Variants of a nanobody against a Mesorhizobium DUF1579 protein

Our target was a DUF1579 domain-containing protein from Mesorhizobium: MLVRLYLGAVLVALSLAQPAHAAEPRFFVSMAGKWSGKGSFRINTKASPVSVSCSFTAKSGDAFLTLDGNCRGLILISRSIGVRLKTDGQRYSGTYIGSRTGPAALSGRRKGQALNLAIRWAKLVNGDRDAEMRVEKIGTNAMRIVTIDKDLPSGKSVVTAQIDLKRN

Our starting binder was this nanobody, numbered sequentially along its chain: QWQLVESGGGLVQAGGSLRLSCTASGFTVSPYINAWYRQTAGNEREWVAFIYPSGSTKYAKSVKGRFTISRDNAKNTVYLQMNSLKPEDTAVYYCATVDDSPPFGFGLHWGQGTPVTVSS

Computed backbone of the complex, before any changes:
């Protein structure tokens, strides 16, 4: 008698643990493929902008996204870039890996077609280690990645990078 | 804050030599990639040479074997020794430093330039 009740409760609990994840795998899955694009970078509004050209391969599953690629700037300088993201259905977390900048922690949430992530850089940038990343899907074959940092003296937000990507 | 000042440009006859200097202030050059670029009228800046923190160097094909980039850490100064100069080497020469600023490590700092004229 007691063994049947215990097994029934465990099975019901295991079934209830999984239904909340169905909607999130589609967000990552639609990002799979090859991406390329151009954009710009500047560390602050006083710096001259640098043209950036990037290509990425995205791999994804129900609860993960991996971006691996390369960005070129300053004529001949090339940097390897990696992103690793996971989700439990509500929260997104992971790591941004820049070959010269060190690893950065990512955490945040999805709103519609956009992923809003807090960044913690490995080193100080514009007076602190904190920034934001927004990854926005635009239609079926484009996306925009933006990094935003704060100028601590003024409190104003500064777009420090913007990359416009197209599939293929 | 971060400043780079070039000097040593001037007028020289073909086959001659010049040594350009780039002195940094507000930062130390040695942990970064340091570079020379050049620009002719109506064109974009052309890369000439890199020196890496390790001391390794890389050169544009058009100057390899004639130009040497070097660094004196005690003087916080980057040099470009230009030998066997040709009229096509006539340009404004710029030094640059590439920092490690996220997200890419492409934080770029330019000097103001020093003009070089090579006459035939």

All structures and outcomes here were predicted rather than measured, so real binding may differ.

1. Following V98I+F106I, the binder was predicted to hold the target far less tightly than its parent, the starting design. Both mutations lay in CDR3, the third binding loop. There, Val98 had touched the target's Leu74 and Ile77, while Phe106 had filled a broad site lined by those two residues, Phe41, Val52, Cys71, Arg72, Gly73 and Arg79. The mutant could not be placed reliably on the target. A shorter, branched isoleucine probably could not replace the ring, although the extra bulk at position 98 may also have mattered. The parent stayed.

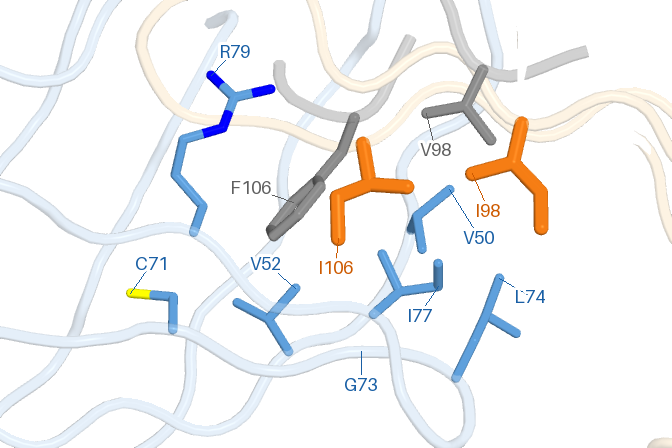
V98I+F106I is shown near target Val52, Leu74 and Ile77, with old side chains in gray, new ones in orange and target residues in blue. Throughout, dashed lines are the polar contacts of just the one model drawn; the text counts only contacts that most of the models share.

2. Once S101L+G105Y was introduced, the modelled binding became much looser. In the parent's CDR3, Ser101 had rested against the target's Ile43, and the backbone of Gly105 had hydrogen-bonded to the target's Arg79. No dependable arrangement emerged for the mutant. Glycine fits tight spaces and allows unusual backbone angles, so tyrosine may have distorted the loop, but its effect could not be separated from that of leucine. Neither mutation was kept.

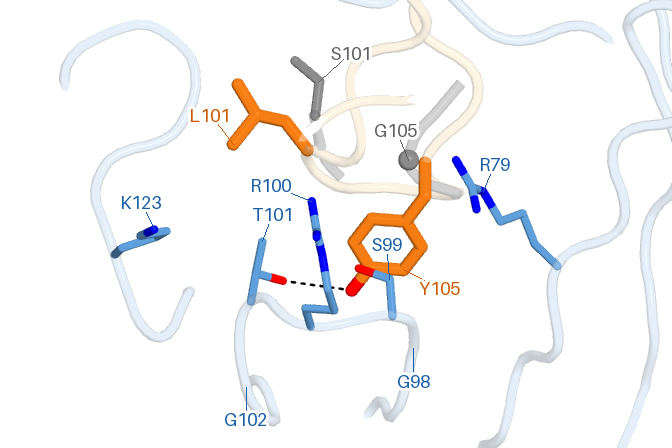
S101L+G105Y is shown with target Arg79, Arg100, Thr101 and Lys123.

3. G107D was flagged for a possible large loss of predicted affinity. Gly107, in CDR3, had only grazed the target's Phe41, yet this mutation alone left the binding geometry uncertain. So faint a contact did not explain the result. Aspartate may have brought a charge too close to a hydrophobic surface, or the loop may have needed glycine's flexibility. The starting design remained the parent.

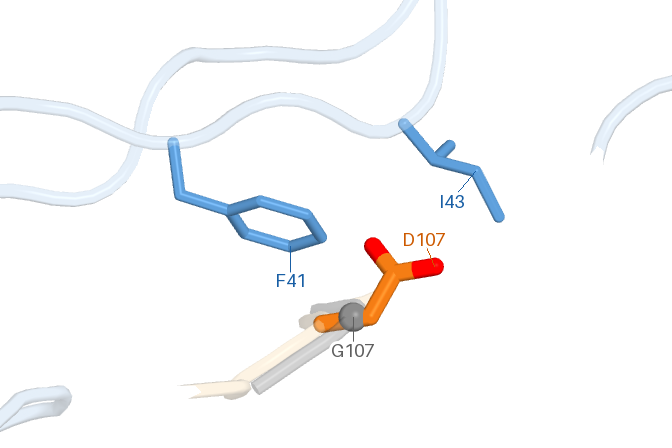
The G107D mutant is laid onto the parent's pose beside target Phe41 and Ile43.

4. Carrying V98L+P102A, the nanobody was expected to be a weaker binder than the parent. In CDR3, Leu98 still reached the target's Ile77 but no longer Leu74. Pro102 had lain against the target's Thr101, Trp121 and Val125, whereas Ala102 met Ile43 and made a backbone hydrogen bond to Arg79. Neighbors changed partners too: the binder's Pro103 traded Phe41 and Tyr96 packing for contacts with Val125 and Arg79, and its Phe104 lost Cys71. The new contacts apparently did not repay the lost packing, and both mutations were dropped.

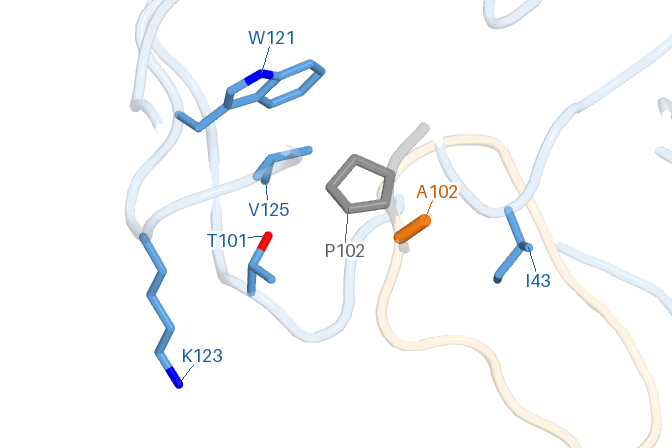
P102A is shown among target Ile43, Thr101, Trp121 and Val125.

5. In the P103E+G105F mutant, predicted recognition of the target was far poorer than in the parent. Pro103 of CDR3 had nestled among the target's aromatic Phe41, Tyr96 and Trp121, with a backbone hydrogen bond to Tyr96. The mutant gave no trustworthy complex. Glutamate would be costly to bury among those rings, and phenylalanine at position 105 could have disturbed the backbone bond to the target's Arg79. Either might have been enough, and the parent was retained.

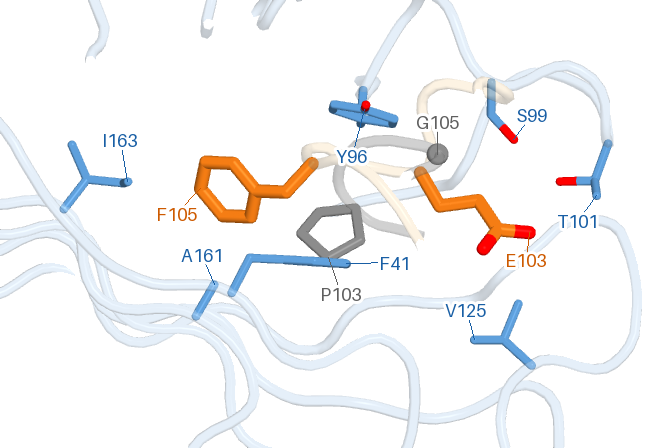
P103E+G105F is shown with target Phe41, Tyr96, Thr101 and Val125.

6. The model said that F50Y strengthened the interface with the target. Phe50, in CDR2, had touched the target's Ile77. Tyrosine preserved that contact, added packing against Leu76 and formed a hydrogen bond to the backbone of Leu74. Nearby, the binder's Tyr52 gained a hydrogen bond to the backbone of Leu76. Here we could credit a single mutation, and the likely reason was that its added hydroxyl found a polar backbone partner within an otherwise greasy target loop. This mutant became the parent.

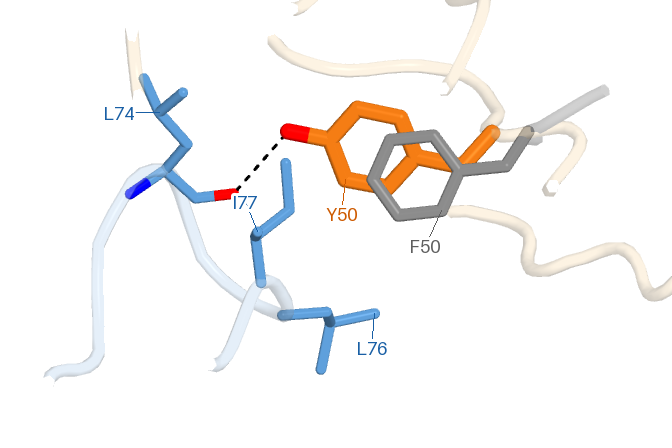
F50Y is shown beside target Leu74, Leu76 and Ile77.

7. Following D100E+P102L, the binder was predicted to bind much less tightly than the new parent. In that parent's CDR3, Asp100 had formed a salt bridge with the target's Arg100, and Pro102 had contacted the target's Ser99, Trp121 and Val125. The mutant's placement was too uncertain to read. Glutamate kept the charge but lengthened its reach, while leucine removed proline's backbone constraint. As with P102A, a change in loop shape was plausible but not isolated. The pair was discarded.

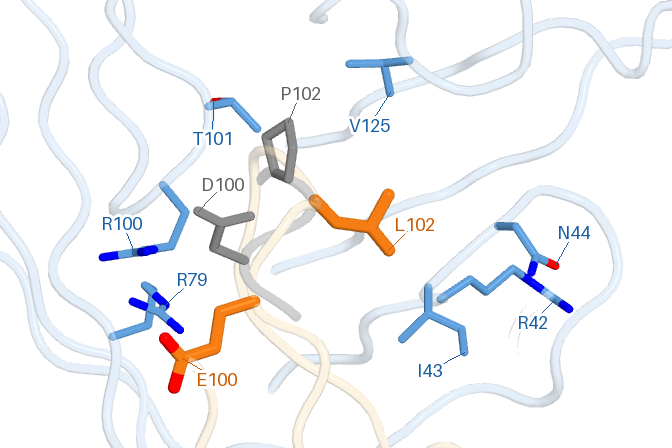
D100E+P102L is shown with target Ile43, Arg79, Arg100 and Val125.

8. Once P31S was made, the binder was expected to bind about as before. Pro31, in CDR1, had only brushed the target's Arg100, and Ser31 made a backbone hydrogen bond to it. An extra hydrogen bond thus brought no clear benefit, perhaps because it merely replaced bonds to water. The parent kept its proline.

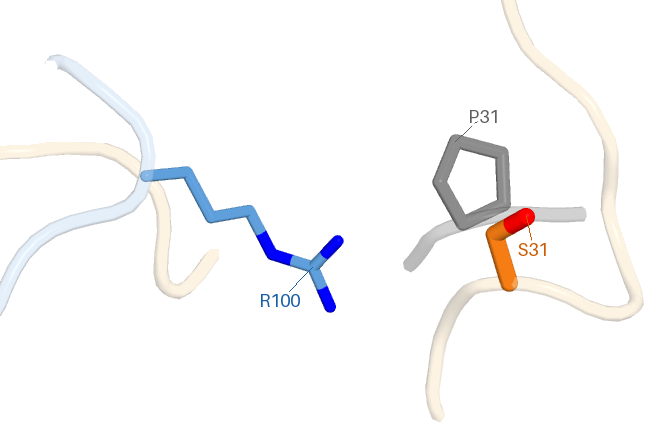
P31S is shown next to target Arg100.

9. Y50F+F106A drew a flag for a possible steep fall in computed affinity. The first mutation removed the CDR2 hydroxyl that had bonded to the target's Leu74 backbone. The second removed the CDR3 ring that had spanned the target from Val52 and Cys71 to Ile77 and Arg79. No convincing bound position remained. Since the starting design had docked with Phe50, the space left by alanine was the likelier main cause. The parent was unchanged.

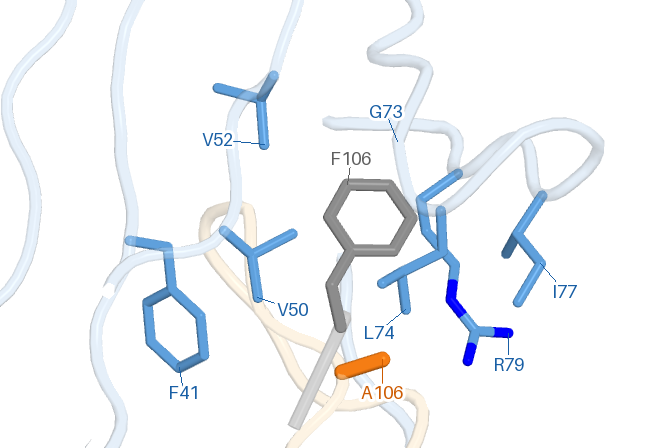
F106A is shown with the mutant laid onto the parent's pose, near target Phe41, Val52, Leu74 and Ile77.

10. Carrying Y32Q+F106Y, the nanobody was probably a far weaker binder than the parent, according to the prediction. Tyr32 of CDR1 had made only a glancing contact with the target's Arg100, while Phe106 had been closely surrounded. The model could not settle on a complex. The same hydroxyl addition that had helped at position 50 may have found neither room nor a partner at 106, though Tyr32 might also have supported the binder's own loops. Neither mutation went forward.

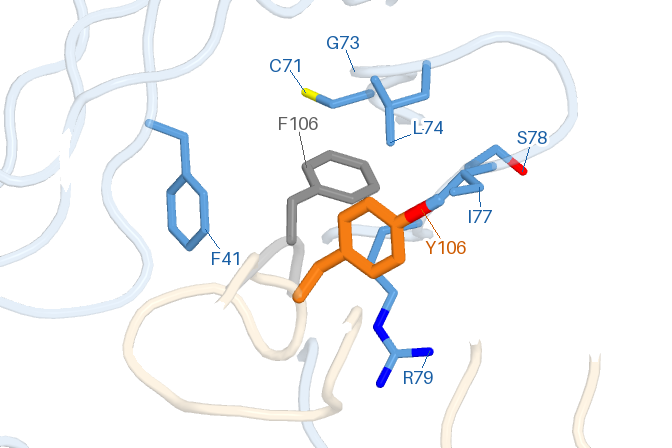
F106Y is shown among target Phe41, Cys71, Gly73, Leu74 and Arg79.

11. In the Y52I+G105W mutant, modelled recognition was much poorer than in the parent. Tyr52 of CDR2 had hydrogen-bonded to the target's Leu76 backbone, and Gly105 to its Arg79, but the mutant's contacts could not be assigned with confidence. Tyrosine, phenylalanine and tryptophan at position 105 had now all accompanied large predicted losses. That suggested little tolerance for bulk, although each had come with a second mutation. The parent stood.

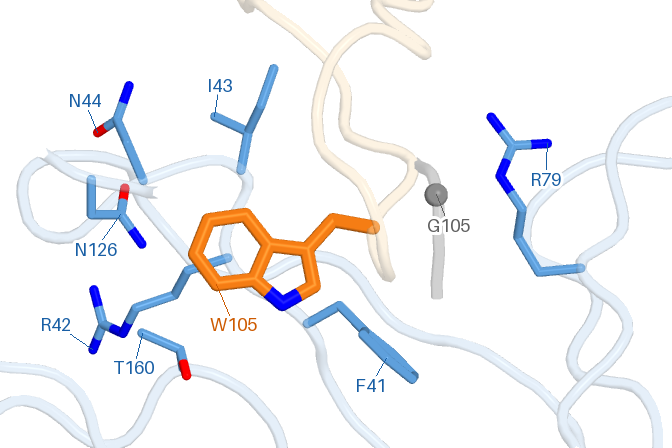
G105W is shown with target Phe41, Arg42, Ile43 and Arg79.

12. The model indicated that Y50F+Y52T weakened the interface. Both CDR2 hydrogen bonds to the target's backbone disappeared: Phe50 touched only Leu76, and Thr52 had no consistent partner. The binder shifted, so that its Trp47 and Lys58 left the target's Leu76 while its Ile33 arrived there, and its Asp100 and Pro102 made new contacts with Arg100. The two aromatic side chains seemed to help hold the binder in register, and the parent kept them.

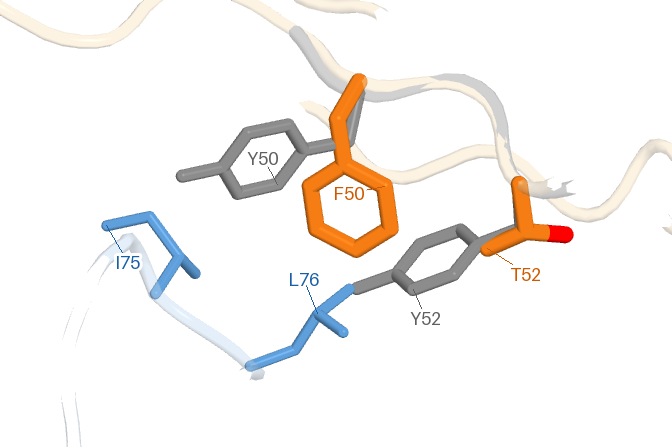
Y50F+Y52T is shown near target Ile75 and Leu76, with the old binder laid onto the new pose.

13. Following Y52F+F104L, the binder was predicted to grip the target more tightly. In CDR2, Phe52 packed against the target's Leu76 instead of hydrogen-bonding to its backbone. In CDR3, Leu104 kept the target's Phe41, Ile81 and Ala161, gave up Val52 and Cys71, and reached Ile163. The binder's Pro103 and Phe106 also picked up Thr147 and Val50, respectively. Both new side chains plausibly suited their hydrophobic surroundings, but neither could take sole credit. This mutant became the parent.

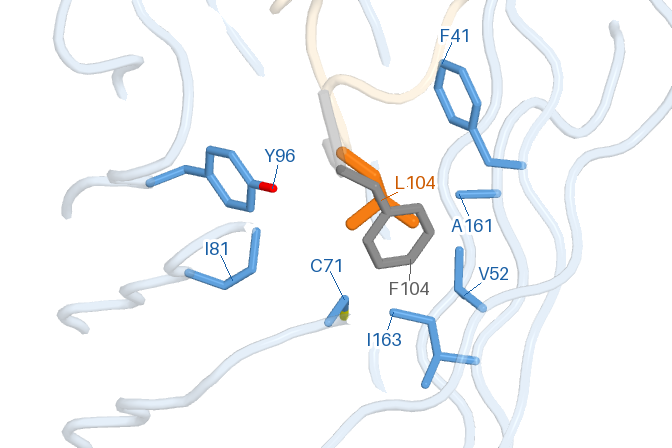
F104L is shown among target Phe41, Ile81, Ala161 and Ile163.

14. Once P31E+L104F was introduced, the computed binding was tighter than the parent's. Glu31 in CDR1 made a backbone hydrogen bond to the target's Arg100. The restored Phe104 lost the target's Ile81, regained Val52 and Cys71, and bonded through its backbone to Arg79, as the binder's Asp99 ceased to do. The binder's Asp100 gained a salt bridge to Lys123, and its Pro103 exchanged Thr147 for Tyr96. Ser31 had made a similar bond to Arg100 without benefit, so glutamate's charge, the restored ring or both may have mattered more. Both mutations were carried forward.

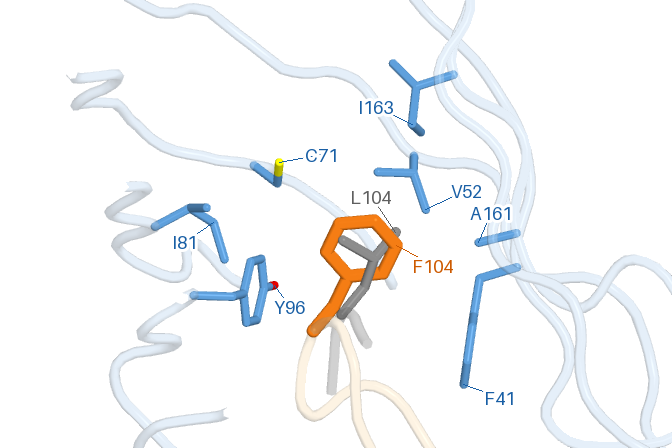
L104F is shown among target Phe41, Val52, Cys71 and Ala161.

15. Y50M+F104Y was flagged for a possible large drop in predicted affinity, and no reliable complex was obtained. Methionine in CDR2 could not reproduce the hydrogen bond from Tyr50 to the target's Leu74 backbone. Tyrosine in CDR3 would have brought a hydroxyl into the nonpolar pocket around the target's Phe41, Val52 and Ile163, where Phe104 had sat. Either could have contributed, and the parent was kept.

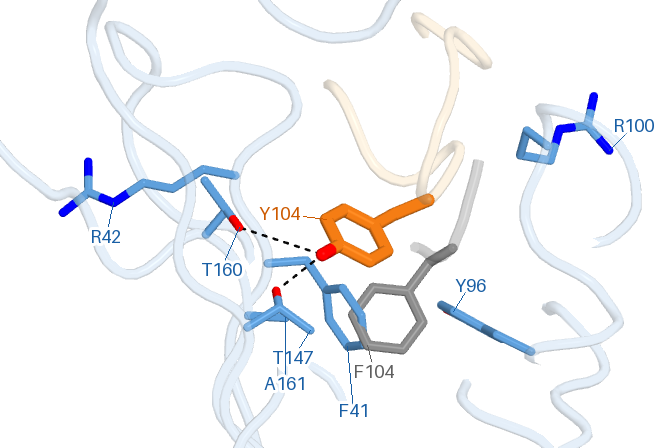
F104Y is shown with target Phe41, Tyr96, Thr147 and Ala161.

The best design of the series was mutant 14, which differed from the start by P31E+F50Y+Y52F and was predicted to bind far better, with a confidently modelled interface: QWQLVESGGGLVQAGGSLRLSCTASGFTVSEYINAWYRQTAGNEREWVAYIFPSGSTKYAKSVKGRFTISRDNAKNTVYLQMNSLKPEDTAVYYCATVDDSPPFGFGLHWGQGTPVTVSS

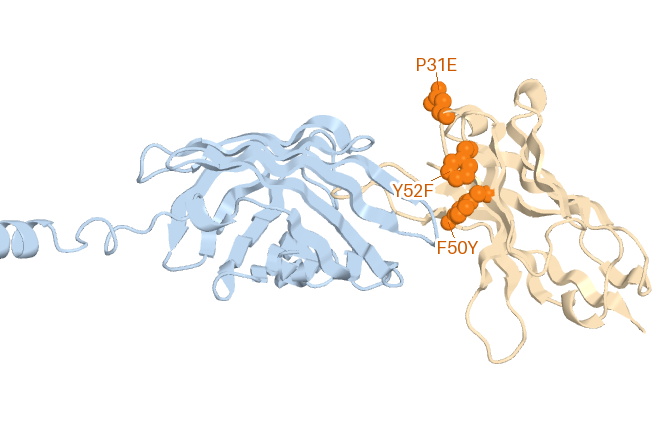
The whole final complex is shown with the target in pale blue, the binder in pale orange and the side chains that differ from the start as orange spheres.

So what did this target want from a binder? The predictions favored a hydrophobic CDR3 spread across the target's strands around Phe41, with phenylalanine at binder position 106 and a nonpolar side chain at 104. Phenylalanine filled that second role in the best design, though leucine was also accommodated. They favored valine at 98, prolines at 102 and 103 against the target's Trp121, and glycines at 105 and 107.

Around that core, they favored aromatic binder residues on the target's stretch from Leu74 to Ile77: Trp47, Phe52 and especially Tyr50, with its hydrogen bond to the backbone. Asp100 suited the target's Arg100 and Lys123, and Glu31 possibly helped nearby. They argued against charge at 103 or 107, bulk at 105, replacing the CDR3 prolines, shrinking 106 and adding a hydroxyl at 104 or 106, although only the warning about 107 rested on a mutation tested alone.